Side-chain changes in a minibinder for ribosomal silencing factor RsfS

The target is ribosomal silencing factor RsfS from the Bacteroidota/Chlorobiota group.

Target sequence: MGRALKSRNKNSKELAKWCSKVAMDKLAKDIVLIDLTEIETAPADYFVLCSCDSDVQMRAIVEEVELRCKKEKVRKPRIEGYNSSYWILLDFFEVVFHIFYHQARKFYNIERLWSDGNFYKLSESGRMVAVRDKTKLLAELEQIGATEYGA

Starting binder sequence: NEEEIRQLLGFFQLPHRQLAKVFNLPGVTVRQMELVVGMLENVIKDVEKLLEEAKKVDNEELKEEVEKLLKEAKEDYEEFKKKAEEKKKEEAAQ

Co-folded model of the target and the binder:
Amino acid sequence: MGRALKSRNKNSKELAKWCSKVAMDKLAKDIVLIDLTEIETAPADYFVLCSCDSDVQMRAIVEEVELRCKKEKVRKPRIEGYNSSYWILLDFFEVVFHIFYHQARKFYNIERLWSDGNFYKLSESGRMVAVRDKTKLLAELEQIGATEYGA
Amino acid sequence: NEEEIRQLLGFFQLPHRQLAKVFNLPGVTVRQMELVVGMLENVIKDVEKLLEEAKKVDNEELKEEVEKLLKEAKEDYEEFKKKAEEKKKEEAAQ
Repeated sequence: MGRALKSRNKNSKELAKWCSKVAMDKLAKDIVLIDLTEIETAPADYFVLCSCDSDVQMRAIVEEVELRCKKEKVRKPRIEGYNSSYWILLDFFEVVFHIFYHQARKFYNIERLWSDGNFYKLSESGRMVAVRDKTKLLAELEQIGATEYGA
Repeated sequence: NEEEIRQLLGFFQLPHRQLAKVFNLPGVTVRQMELVVGMLENVIKDVEKLLEEAKKVDNEELKEEVEKLLKEAKEDYEEFKKKAEEKKKEEAAQ
């Protein structure tokens, strides 16, 4: 089974942007893309992360992904945590789409675990904008040890 | 108060498998291991508080769910802490 399934970075990048677009269309917030292609041990080429205000919004994103996969004949992801109201993961193999309830996003801080990747935020126009100062972004997300969570 | 407890239980019922996957990746760094251990330590502290609240509401099913989460988190914490310390010592000795 050689590397006939090897994805090009362009293909996985386009899938990540596609996931980001779904998140944006469903009004998710704090949409971040992490390019992991330079990290040899990474489990995927890209992570896409977004924050939601409710489990209804989270499931709406999942349902929209499934609908668009069917329409565009894209392989459906494996879904982990669908019954969770806090963290749903859509595993497309080369892209992993993390859908968080906003409080869970801060608590688990997946960005900190993968801070060696190249980070992009989605602009209001839907363009990927590189994050130059990751220290500010990560500091804002690392306040979970303060009084913010649970209050 | 019972509704709050159920919401917080749901918040902490993350797939511990996701954190374990990160911890067990080939090439995982001591920094990443220590971050996971720290996350589990915070989970344990908060779930212990949640258990105390769950004892007050006379809902056996809810209390058992909180106890199960706490047990699983403590088991993972001890295992991961030990592995992180062993890897840290191994790297320092080289």

Every structure and outcome here is a computed prediction, and none is a laboratory measurement.

The first mutant combines L25->D and R31->E. In the starting binder, loop residue L25 rests against the target's W114, while R31 in helix 2 forms a salt bridge with the target's D116. Computed binding goes down, and the mutant has no reliably predicted pose. One mutation puts a charge in place of a hydrophobic contact and the other sets an acid opposite an acid, so either could be responsible.

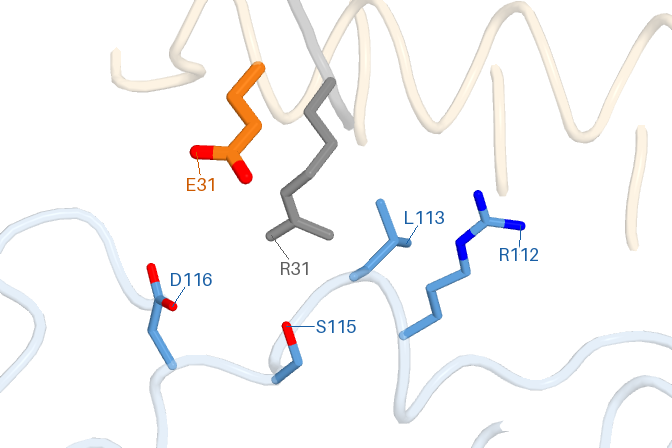
R31->E beside target residues R112, L113, S115 and D116, with the old side chain gray, the new one orange and the target's residues blue. The close-ups each come from a single predicted structure, whose polar contacts are dashed; the discussion ignores those that don't recur across predictions.

Q7->R and Q18->Y both lie in helix 1. Q7 makes a backbone hydrogen bond with the target's Y86, and Q18 hydrogen-bonds to the target's E80 and lies against W87. The pair is strongly favored by the calculation and replaces the starting design as the current lead. R7 keeps the backbone bond, and binder L14 now also reaches Y86. Y18 gives up E80 but packs against the target's W87, I110 and L113 and hydrogen-bonds to W114. A ring with a polar tip seems well suited to this hydrophobic patch, although neither mutation is tested alone.

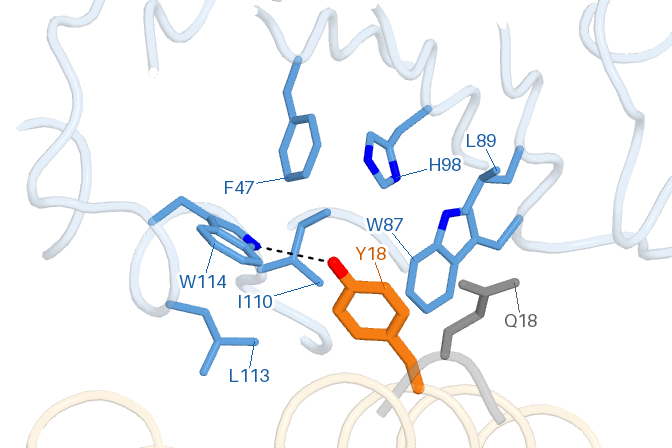
Q18->Y among target residues F47, W87, L89, H98, I110, L113 and W114.

G10->D alters a helix 1 glycine that only grazes the target's Y86. This mutant scores below the current lead. The aspartate finds no lasting partner, and binder V22 loses contact with the target's L113. The added charge appears to earn nothing, though the contacts do not explain that distant loss.

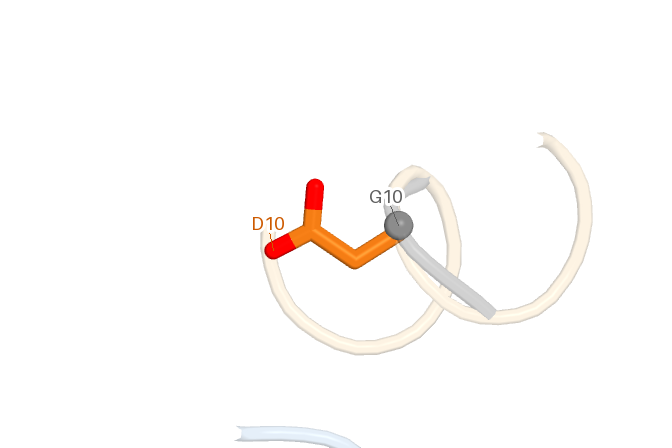
G10->D, with the earlier binder overlaid on the new pose and no target residue near enough to draw.

L8->F and F12->M change two hydrophobic residues of helix 1, which lie against the target's Y149 and F107, respectively. Together they are predicted to diminish binding sharply. F8 still meets Y149, but M12 leaves F107 and only brushes Y149. Elsewhere, binder M39 gains the target's N109 and binder L14 loses Y86. Removing a ring from this aromatic cluster is a plausible cause, but F8 may contribute.

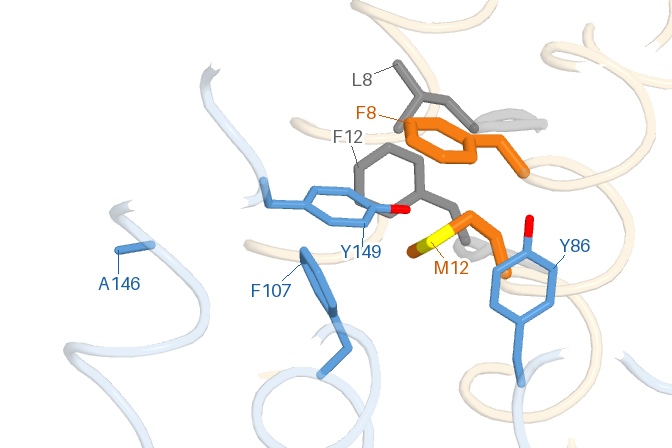
L8->F and F12->M near target residues Y86, F107, A146 and Y149.

In helix 2, D46->S replaces an aspartate that sits against the target's A146. Computed binding goes up, and this mutant becomes the current lead. S46 makes only glancing contact with the target's F107 and Y149, and binder M39 loses its contact with R112. With so little new packing, the benefit probably comes from removing a charge, and some bulk, beside nonpolar groups.

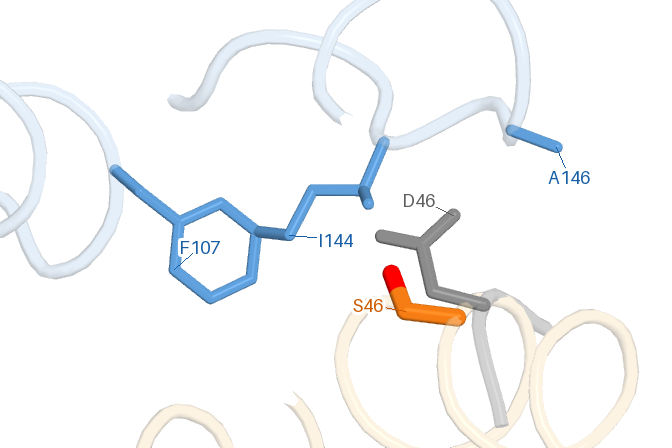
D46->S near target residues F107, I144 and A146.

S46->V turns that serine, lightly touching the target's F107 and Y149, into a branched hydrophobic residue. The mutation is heavily disfavored by the calculation. V46 contacts the target's A146, but binder L8 and F12 both lose Y149. The larger side chain may disturb the way this part of the target settles against helix 1.

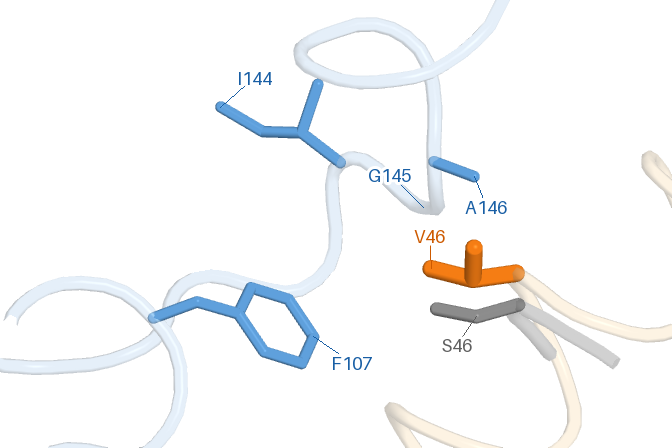
S46->V near target residues F107, I144, G145 and A146.

V36->T concerns a helix 2 valine just within reach of the target's L113. It is predicted to be harmful. Threonine makes the same marginal contact, so the contacts give no explanation. Its hydroxyl may be less comfortable than a methyl group in these surroundings.

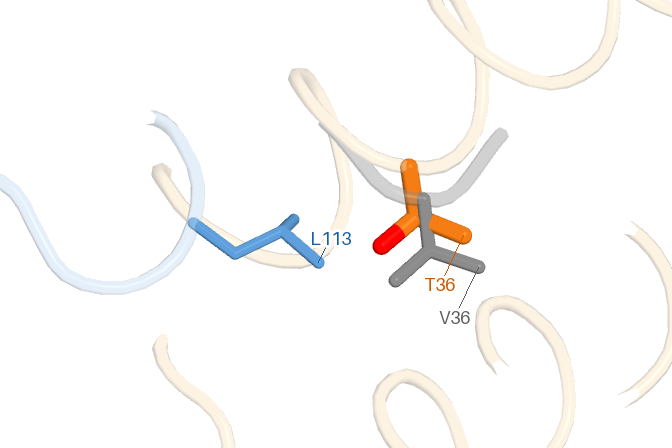
V36->T beside target residue L113.

The next mutant pairs F12->M with L25->K. In the current lead, F12 lies against the target's F107 and Y149, and L25 against P43 and W114. The mutant scores far below the lead, and no dependable pose emerges. Both mutations disturb hydrophobic contacts, and their effects cannot be separated. Still, L25 has now been given each sign of charge in a disfavored pair, and F12->M has appeared in two such pairs.

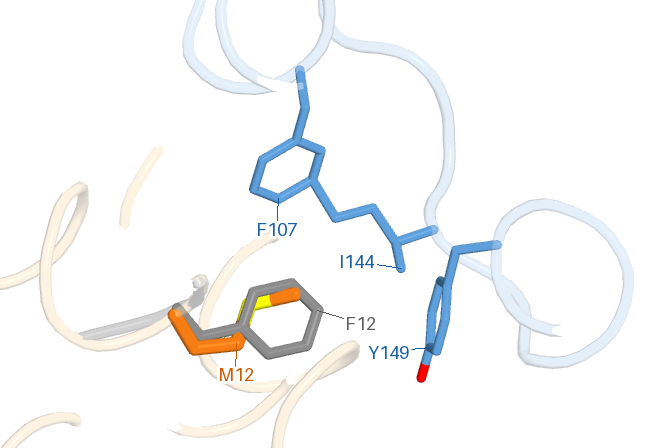
F12->M overlaid on the earlier design's pose, with target residues F107, I144 and Y149.

L14->M and R31->K are both chemically conservative. L14 in helix 1 touches the target's Y86 and W87. R31 hydrogen-bonds to the target's S115 and R112 backbone, besides pairing with D116. The combination is predicted to be harmless but no better, so it is not kept. M14 retains only W87, and K31 only the salt bridge. Hydrophobic character at 14 and positive charge at 31 may matter more than the lost contacts.

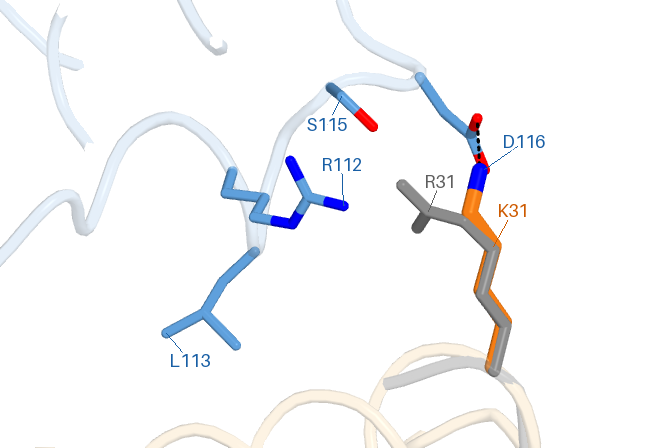
R31->K beside target residues R112, L113, S115 and D116.

P15->V replaces a proline within helix 1 that rests on the target's Y108. It is predicted to boost binding, and the mutant becomes the current lead. V15 touches both W87 and Y108, and the pose shifts. Binder L8 trades the target's Y149 for Y86, and binder Y18 gains H98. Binder F11 gains W87 while losing F107 and a backbone hydrogen bond with Y108. Valine restores the backbone NH that proline lacks, which may let the helix seat itself better against the target's rings.

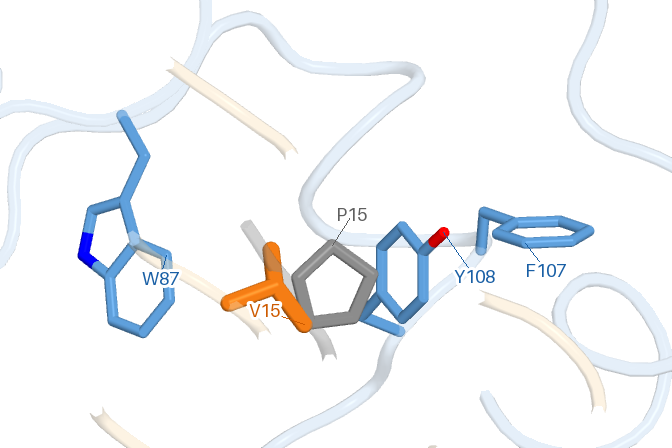
P15->V among target residues W87, F107 and Y108.

G10->D returns in this shifted setting, where the glycine skims the target's S84. Computed binding is essentially unchanged, and the lead keeps its glycine. Again D10 has no stable partner. Aspartate seems to offer nothing here, and whether it costs anything may depend on the surrounding pose.

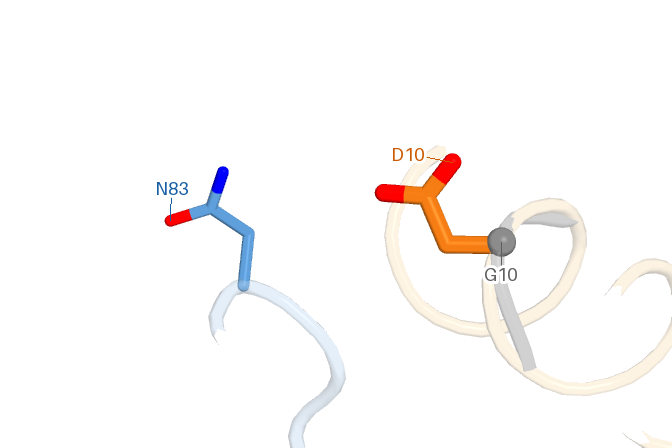
G10->D near target residue N83.

V22->I adds one carbon to a helix 1 residue nestled against the target's L113 and W114. The calculation disfavors it. I22 keeps both partners, and binder L8 even regains the target's Y149, so no lost contact accounts for the result. Valine may already fill the available space.

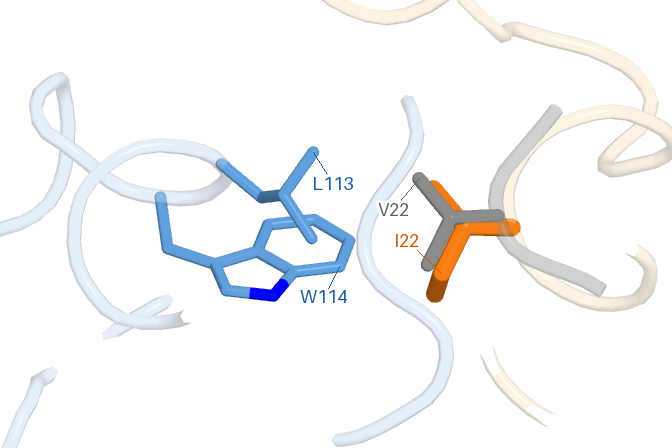
V22->I against target residues L113 and W114.

S46->I enlarges the serine that now brushes the target's F107, Y108 and Y149. Computed binding goes down steeply. I46 packs against F107, yet this contact brings no net benefit, just as valine's contact with A146 brought none. Serine has outscored aspartate, valine and isoleucine, which suggests a site best served by a small, uncharged side chain.

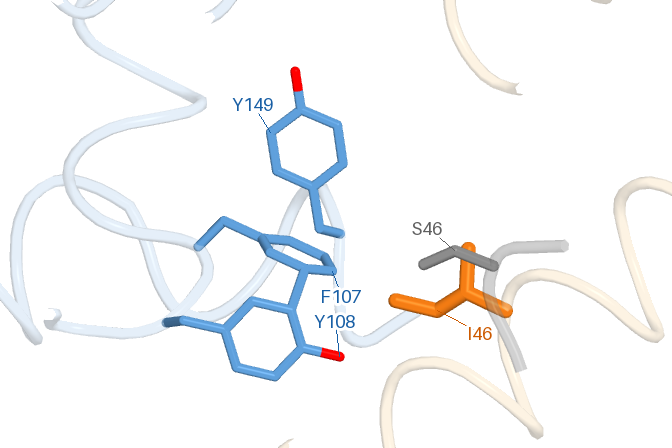
S46->I near target residues F107, Y108 and Y149.

V22->L and V43->Y enlarge one valine in each of helices 1 and 2. V22 contacts the target's L113 and W114, and V43 contacts Y108. The pair is predicted to be very harmful, and the calculation cannot place the binder with confidence. Crowding at 22 would agree with the isoleucine result, but the much larger tyrosine at 43 could equally be responsible.

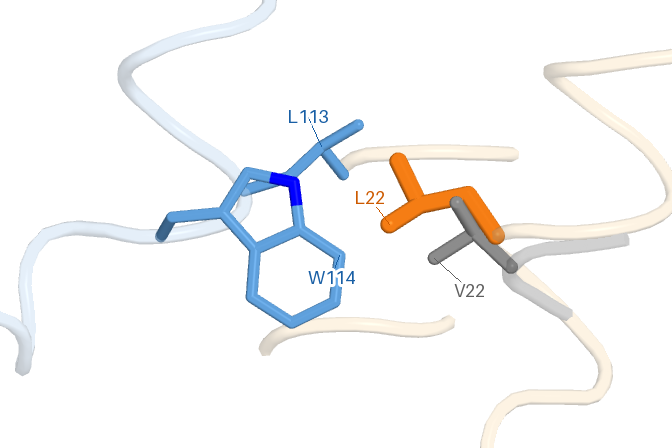
V22->L overlaid on the earlier design's pose, with target residues L113 and W114.

A20->T changes a helix 1 alanine that has no persistent contact with the target. The mutant scores about level with the current lead and is not kept. T20 also makes no lasting contact, which probably explains the indifference.

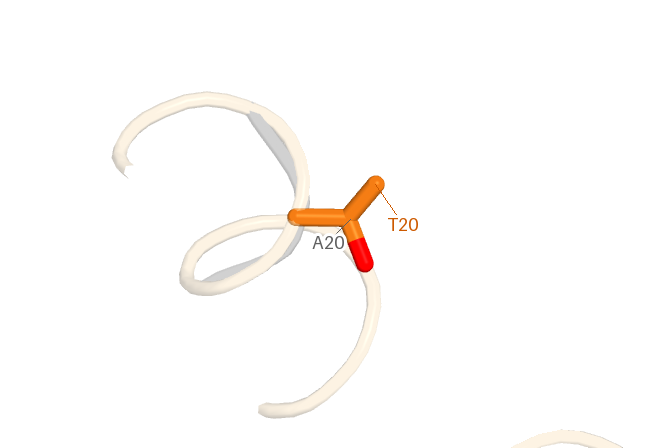
A20->T, with no target residue near enough to draw.

The best design overall carries Q7->R, Q18->Y, D46->S and P15->V. It scores far above the starting binder, and its interface is predicted with confidence.

Final binder sequence: NEEEIRRLLGFFQLVHRYLAKVFNLPGVTVRQMELVVGMLENVIKSVEKLLEEAKKVDNEELKEEVEKLLKEAKEDYEEFKKKAEEKKKEEAAQ

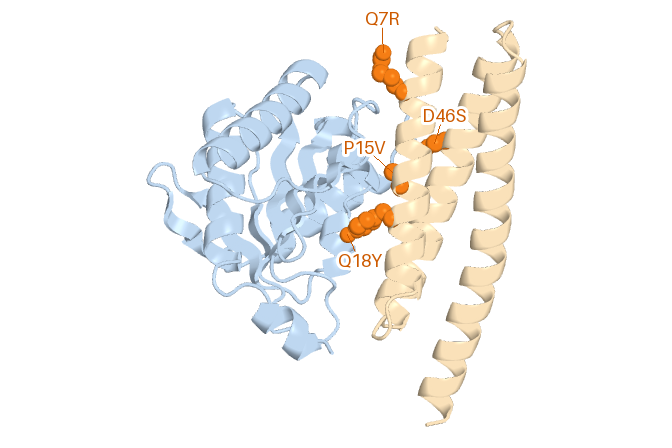
The whole final complex, with the target pale blue, the binder pale orange and the side chains that differ from the start as orange spheres.

Against RsfS, the predictions favor a hydrophobic face on helix 1 that covers the target's aromatic residues. Binder L8, F11, F12, L14 and V15 together engage Y86, W87, Y108 and Y149, with valine preferred to proline at 15. Tyrosine at 18, introduced along with R7, lies against the target's W87, L89, H98 and I110 and hydrogen-bonds to W114. Beside it, a compact V22 and nonpolar L25, L35 and M39 cover the target's P43, R112, L113 and W114, while binder V43 meets Y108.

Polar contacts complete the modelled interface. Binder R17 and K21 pair with the target's E80, K49 pairs with E148, and Q32 bonds to the L113 backbone, though none of these is tested by mutation. Position 31 appears to suit a positive side chain, and 46 a small, uncharged one.

The predictions argue against aspartate or branched hydrophobic residues at binder position 46, extra bulk at 22 and threonine at 36, and they show no gain from aspartate at 10. Charge at 25, an acid at 31, methionine at 12, phenylalanine at 8 and tyrosine at 43 also deserve caution, although each is disfavored only in combination with another mutation.